The target was Mothers against decapentaplegic homolog 5-like, from Bilateria.

Target sequence (possibly a single domain): VQPVAFEEPKHWCSIAYYELNHRVGEAFQASSTSVLVDGFTDPSNNKIRFCLGVLSNVNRNSTIENTRRYIGKGVHLYYVGGEVYAECLSDSSIFVQSQNCNLHHGFHRTAVCKIPSSCSLKIFDNQEFAQLLFDSVNHGYEAVYELTKMCIIRMSFVK

Starting minibinder sequence: QRRIERLVLIAKHTTQKRVEEVERRIREIRRNGRGLSREERERLIEEVKQEMLEKIRLLFKQLFQ

Folding the sequences together gives this model.
């Protein structure tokens, strides 16, 4: 059997920051099992912290600047046993939209979950996803395409 | 258990990259399809989709038997 080409990833996720649907700064590539996304300005090459406070946006207005105050200590993302968890470290709640999480809990696929301060939520399960992916190949390209969108998880520090 | 977790991550990552490549190729076919009929463009797009599906099937066979 001739082997199929594949890539072993160095990173388990990529985190991109947006303001008003515009990408701000470079994406953060997470290789450590524990990652902080916070509002601070630590400029060091720290592979466990994605500091949003250092990111500039020439189009940022005062409303966005005020909203950034609520990021604070932010969110802790950790990867355990193929499962991804989000822990709210902010004094304010964070809001998460994950199709994988919604499917797992029987929610509508567009549901938004609130994670209160000091609470955690499982937001993705890679083993469950791989099984769904394997099954989807028999249902055609569009099924596979839609399933890969499940890997996109949206988080917001404001409602 | 660690081995299974790695294989799952590899399968996920590889599939995501291949879907990204297919979407790029589809956009290029639709944008730069001058000289091709609509039917010829759609046939080419379907070939790209089926090629990707077969590669994913083989990937899973290779990783998980």

Every statement about binding rests on a predicted interface, so structures and outcomes alike were computed rather than measured.

## Variant 1: position 52

Mutating M to R at position 52 of the starting design weakened predicted binding. In the binder's second helix, M52 had rested against the ring of target Y141, whereas the arginine variant could not be placed reliably on the target. A charged group was probably a poor substitute for the flexible, nonpolar methionine at this spot. The starting design remained the parent, meaning the best design so far and the basis for the next variant.

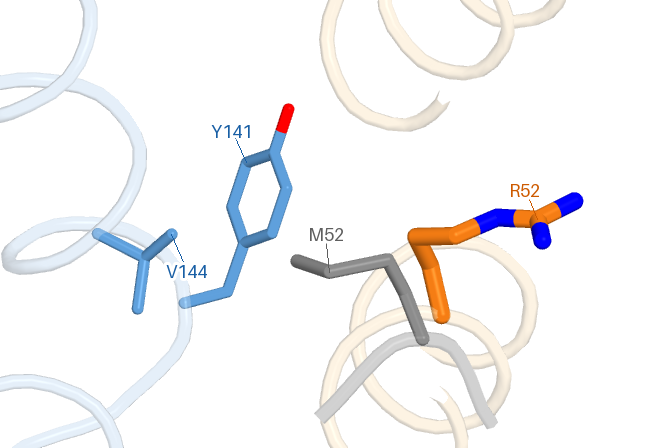
M to R at binder position 52, with the old side chain in gray, the new one in orange and target Y141 and V144 in blue. In every panel, a dashed line is a polar contact in that particular model; only those that persist from model to model count as bonds in the text.

## Variant 2: positions 6 and 58

With R to H at position 6 and L to F at position 58, computed binding stayed about the same. Binder R6 had formed a salt bridge with target E8, and histidine held on to that partner through a hydrogen bond and packing. Binder L58 had touched target V4, while the larger phenylalanine spread across V1, Q2, P3 and V4 in the target's N-terminal loop. Binder E5 also picked up target G82. The added contacts brought no net advantage, and neither mutation was kept.

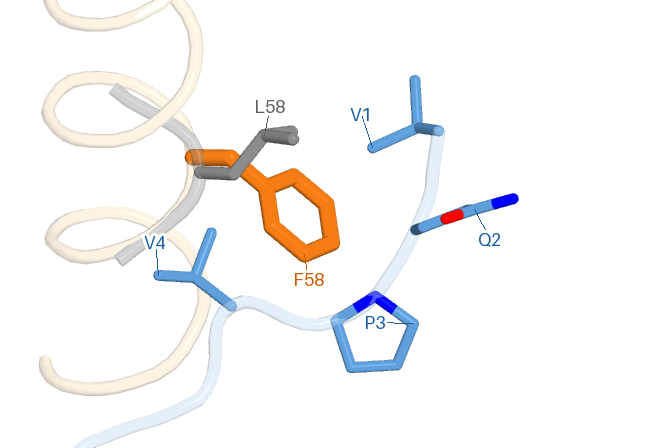
L to F at binder position 58, shown with target V1, Q2, P3 and V4.

## Variant 3: positions 10 and 62

The combination of I to T at position 10 and Q to E at position 62 left the modelled interaction essentially unchanged. Although smaller and more polar than isoleucine, threonine still lay against target F6 and E8. Binder E62 kept target F6 but lost the glutamine's contact with P3 and its hydrogen bond to the V4 backbone.

Elsewhere, binder L9 gained target W12, while the salt bridge from binder R6 to target E8 and the packing of binder H13 against target E7 disappeared. The contacts along this target loop appeared to tolerate some rearrangement. The parent was retained.

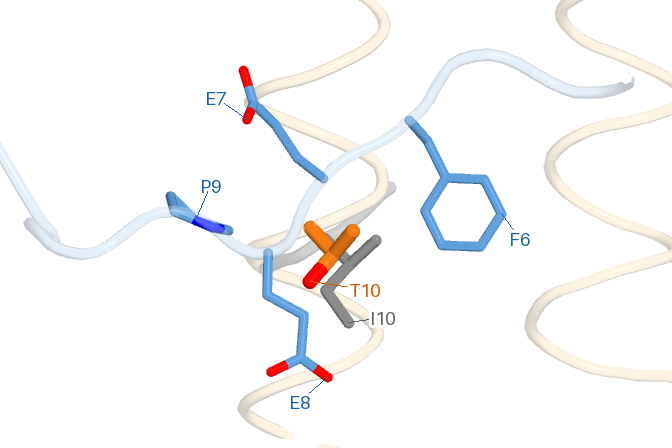
I to T at binder position 10, shown with target F6, E7, E8 and P9.

## Variant 4: position 53

Changing L to F at position 53 produced a poorer predicted binder. Leucine had sat against V137, G140 and Y141 in the target's helical region, and no dependable binding arrangement emerged with phenylalanine. Since both side chains are hydrophobic, shape was the likelier problem: a rigid ring may not have fitted the space that leucine occupied. The mutation was dropped.

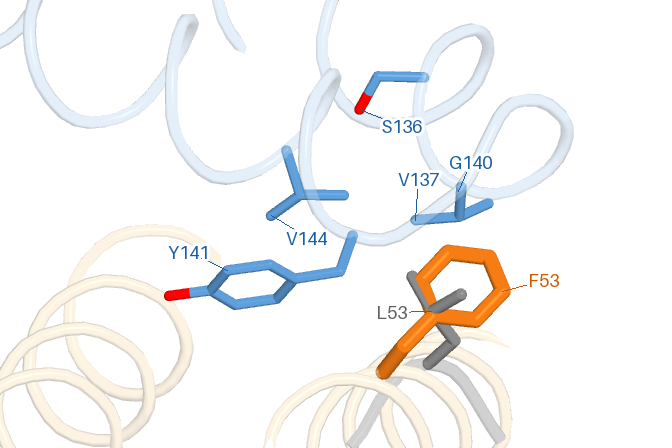
L to F at binder position 53, shown with target S136, V137, G140, Y141 and V144.

## Variant 5: position 12

Computed binding went up with K to R at position 12. In the binder's first helix, lysine had contacted target F124, F129 and C151 and donated a hydrogen bond to N126. Arginine gave up F124, kept the others and added a hydrogen bond to the backbone of target W12. Binder L9 also came into contact with that tryptophan.

Arginine's longer reach and additional hydrogen bond donors probably let it engage the backbone while its stem stayed against nonpolar neighbours. This variant became the parent.

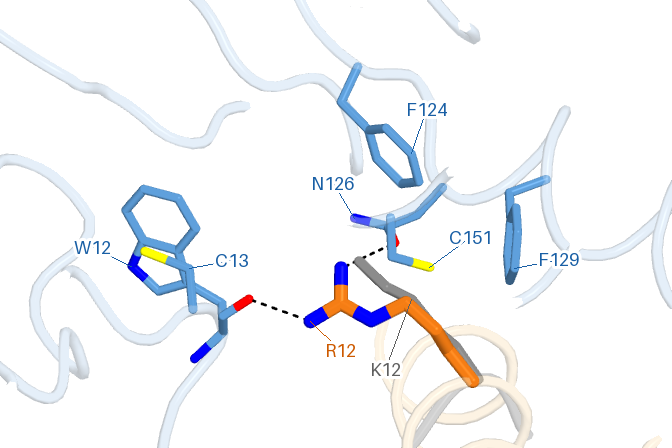
K to R at binder position 12, shown with target W12, C13, F124, N126, F129 and C151.

## Variant 6: positions 14, 53 and 60

This variant carried T to I at position 14, L to F at position 53 and F to Q at position 60, and its predicted binding was far weaker. In the parent, binder T14 met target F6, binder L53 met target V137, G140 and Y141, and binder F60 met target L133 and F134. The new complex was too uncertain for its contacts to be read. Phenylalanine at position 53 had already been unfavorable alone and plausibly contributed, but the effects of the other mutations could not be separated. None was carried forward.

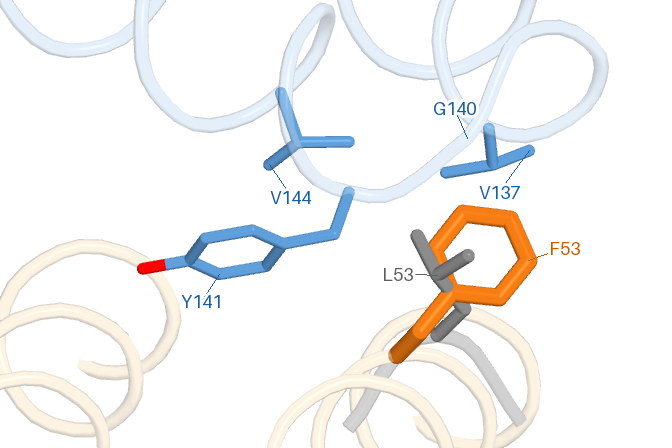
L to F at binder position 53, shown with target V137, G140, Y141 and V144.

## Variant 7: positions 33 and 58

Introducing G to T at position 33 and L to V at position 58 made little difference to computed binding. Position 33 lay in the binder's loop and had no persistent target contact with either residue. Valine at position 58 preserved the contact with target V4 and added V1. Binder K55 also settled against target V4, while binder Q62 lost target F6. These small shifts may have offset one another, and the parent stayed as it was.

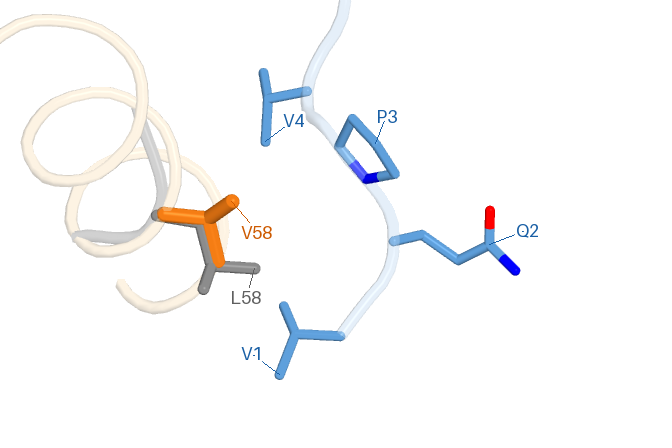
L to V at binder position 58, shown with target V1, Q2, P3 and V4.

## Variant 8: positions 15 and 23

After T to M at position 15 and E to F at position 23, the modelled interaction got weaker. Binder T15 had touched target L133, and binder E23 had hydrogen bonded to target Y141 while lying against Y145. The variant had no trustworthy placement. Phenylalanine cannot reproduce the glutamate's hydrogen bond, and methionine needs more room than threonine, so either change could have been responsible. Both were discarded.

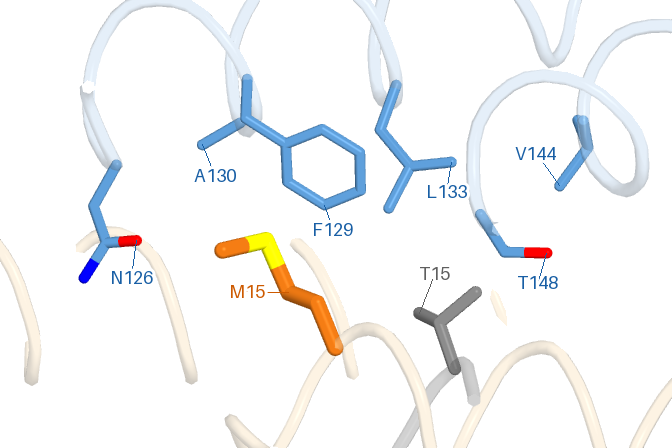
T to M at binder position 15, shown with target N126, F129, A130, L133, V144 and T148.

## Variant 9: position 49

On its own, K to L at position 49 was expected to hurt binding. Lysine had lain along target Y141 and formed a salt bridge with target E142. Leucine cannot make that charge pair, but the prediction did not settle on a bound structure, so the cause remained unclear and a need for positive charge was not established. The parent kept its lysine.

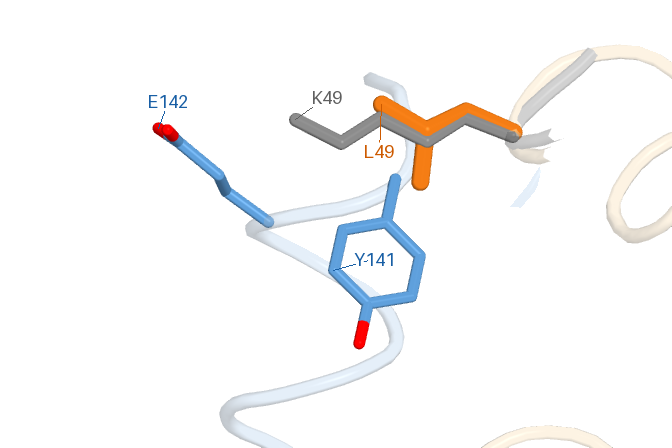
K to L at binder position 49, shown with target Y141 and E142.

## Variant 10: positions 12 and 58

Pairing R to L at position 12 with L to F at position 58 sent computed binding down. Binder R12 had hydrogen bonded to target N126 and the W12 backbone and had contacted F129 and C151, while binder L58 had touched target V4. No reliable complex was obtained for comparison. Because phenylalanine at position 58 had been tolerated in variant 2, the likelier cause was leucine at position 12, whose short, nonpolar side chain offers no hydrogen bonds. The variant was set aside.

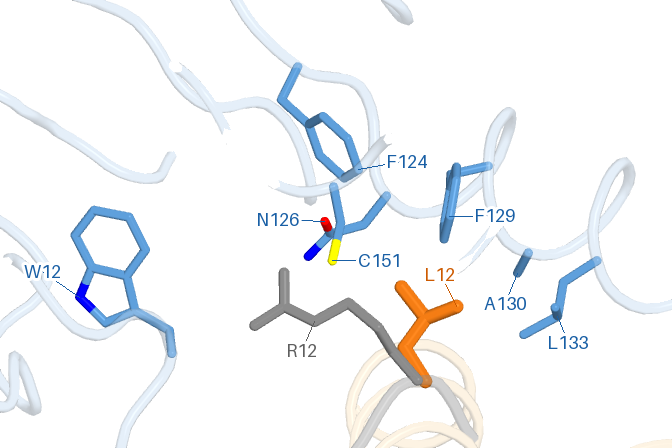
R to L at binder position 12, shown with target residues including W12, F124, N126, F129 and C151.

## Variant 11: positions 55 and 60

The variant with K to R at position 55 and F to P at position 60 was a poorer predicted binder. Binder K55 had only grazed target V4, whereas binder F60 had rested on target L133 and F134. The variant's position on the target was unresolved. Proline lacks the backbone amide hydrogen that a helix uses, so distortion of the second helix was a plausible explanation, although the mutations were not tested apart. Neither was adopted.

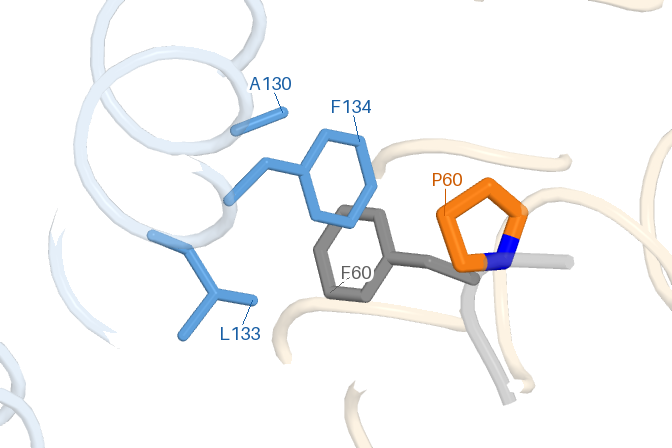
F to P at binder position 60, shown with target A130, L133 and F134.

## Variant 12: positions 17 and 59

With K to N at position 17 and L to Y at position 59, predicted binding was weaker. Binder K17 had made marginal contact with target E7, and binder L59 had leaned on target F6. The new contacts could not be assigned with confidence. Tyrosine might have crowded F6, while asparagine removed a positive charge near E7 and generally suits a helix less well than lysine. The parent was again retained.

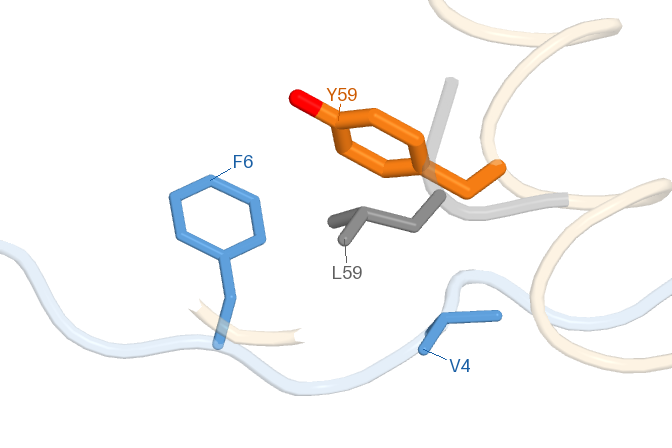
L to Y at binder position 59, with the variant overlaid on the parent's pose beside target V4 and F6.

## Variant 13: positions 11, 18 and 49

Together, A to L at position 11, R to W at position 18 and K to W at position 49 made the modelled interaction far stronger. Alanine had scarcely reached target L133, but leucine met both A130 and L133. At position 18, a hydrogen bond to the backbone of target A5 gave way to tryptophan packing against V4. Binder W49 kept target Y141 without the salt bridge to E142.

Binder I10, R12 and Q16 gained contacts with target P9, F124 and C151, respectively, while binder T14 and Q62 lost target F6 and binder L53 lost target V137. Greater burial of nonpolar surface may have driven the improvement, but no single mutation could be credited. All three passed into the new parent.

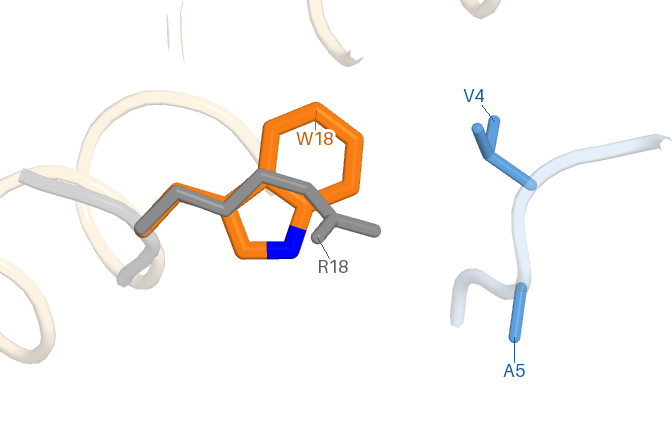
R to W at binder position 18, shown with target V4 and A5.

## Variant 14: positions 49 and 60

Mutating W to E at position 49 and F to Q at position 60 gave a better predicted binder. Glutamate still lay against target Y141, so that contact required neither a ring nor a positive charge. Glutamine kept target F134 but released L133. Binder F64 now also met target F134, and binder M52 lost target V144.

The new aromatic contact from F64 may have compensated for the ring removed at position 60, though the contacts did not fully explain the gain. Glutamine here had also appeared in variant 6, which showed that a mutation from an unfavorable combination could belong to a favorable one. Both mutations were carried forward.

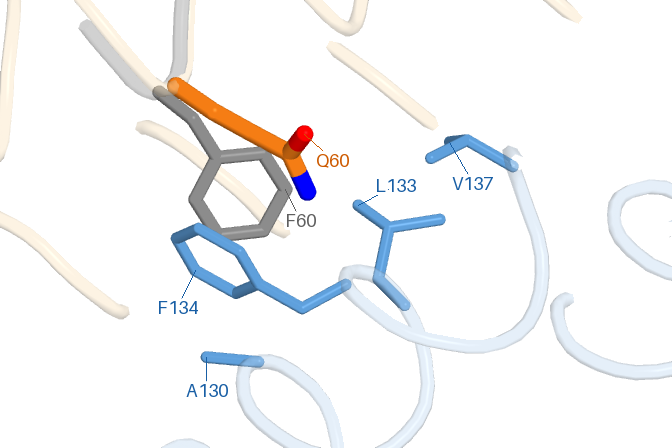
F to Q at binder position 60, shown with target A130, L133, F134 and V137.

## Variant 15: positions 4 and 58

When I to M at position 4 was combined with L to V at position 58, computed binding went up. Binder position 4 only brushed target Q127 before and after. In this parent, L58 had no consistent target contact, whereas valine engaged V1, P3 and V4. Binder K55 and L59 also gained target V4, and binder L53 recovered target V137.

The contacts suggested that the compact valine let the target loop sit more snugly against the second helix. However, the same substitution had brought no gain in variant 7, so the altered parent or M4 may have mattered. This variant became the parent.

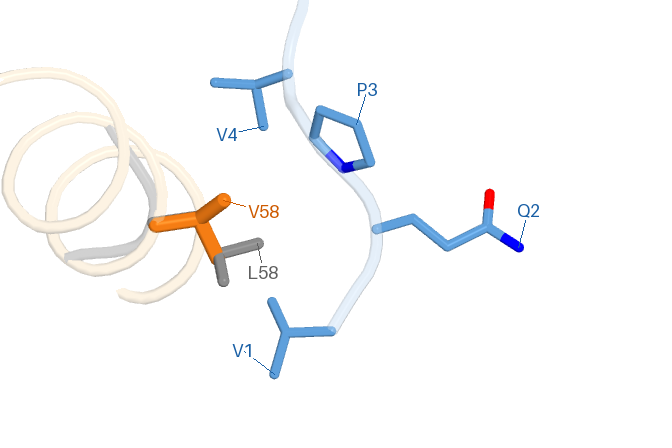
L to V at binder position 58, shown with target V1, Q2, P3 and V4.

## Variant 16: position 64

The single mutation F to N at position 64 made predicted binding far weaker. Phenylalanine had rested against target F134, and asparagine found no lasting partner. Further away, binder T15 lost target F129 and binder L53 lost target V137. The aromatic pair probably anchored the end of the second helix in a way that a small polar amide could not. The mutation was rejected.

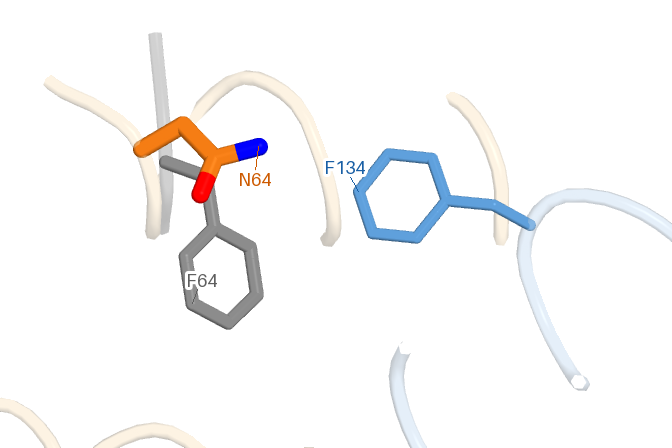
F to N at binder position 64, shown with target F134.

## Final design and target preferences

Variant 15 was the best design overall, with far stronger predicted binding than the start. It carried I to M at position 4, A to L at position 11, K to R at position 12, R to W at position 18, K to E at position 49, L to V at position 58 and F to Q at position 60.

Final sequence: QRRMERLVLILRHTTQKWVEEVERRIREIRRNGRGLSREERERLIEEVEQEMLEKIRVLQKQLFQ

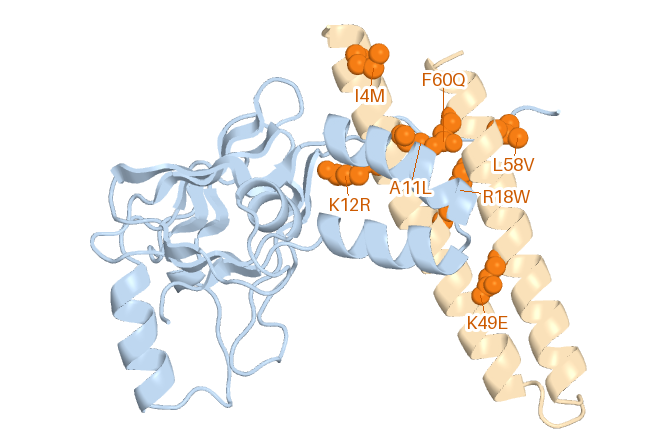
The whole final complex, with the target in pale blue, the binder in pale orange and side chains that differ from the start as orange spheres.

The predictions favored a binder that covered both the target's helical region and its N-terminal loop with largely nonpolar packing, supported by well-placed hydrogen bonds. Single mutations gave the clearest evidence. They favored arginine at binder position 12 to reach target N126 and the W12 backbone, methionine at 52 against target Y141, leucine at 53 beside target V137 and G140, and phenylalanine at 64 against target F134.

Evidence from combinations was less direct. It supported leucine at binder position 11 against target A130 and L133, and tryptophan at 18, valine at 58 and leucine at 59 along the target loop from V1 to F6. It was also consistent with keeping a small residue at 15 and a hydrogen bond acceptor for target Y141 at 23. Position 49 contacted target Y141 as lysine, tryptophan or glutamate, and followed no simple rule of charge or size.

The predictions argued against arginine at binder position 52, a bulky ring at 53, leucine at 49 and a small polar residue at 64. More tentatively, they disfavored a nonpolar residue at 12, tyrosine at 59 and proline within the second helix.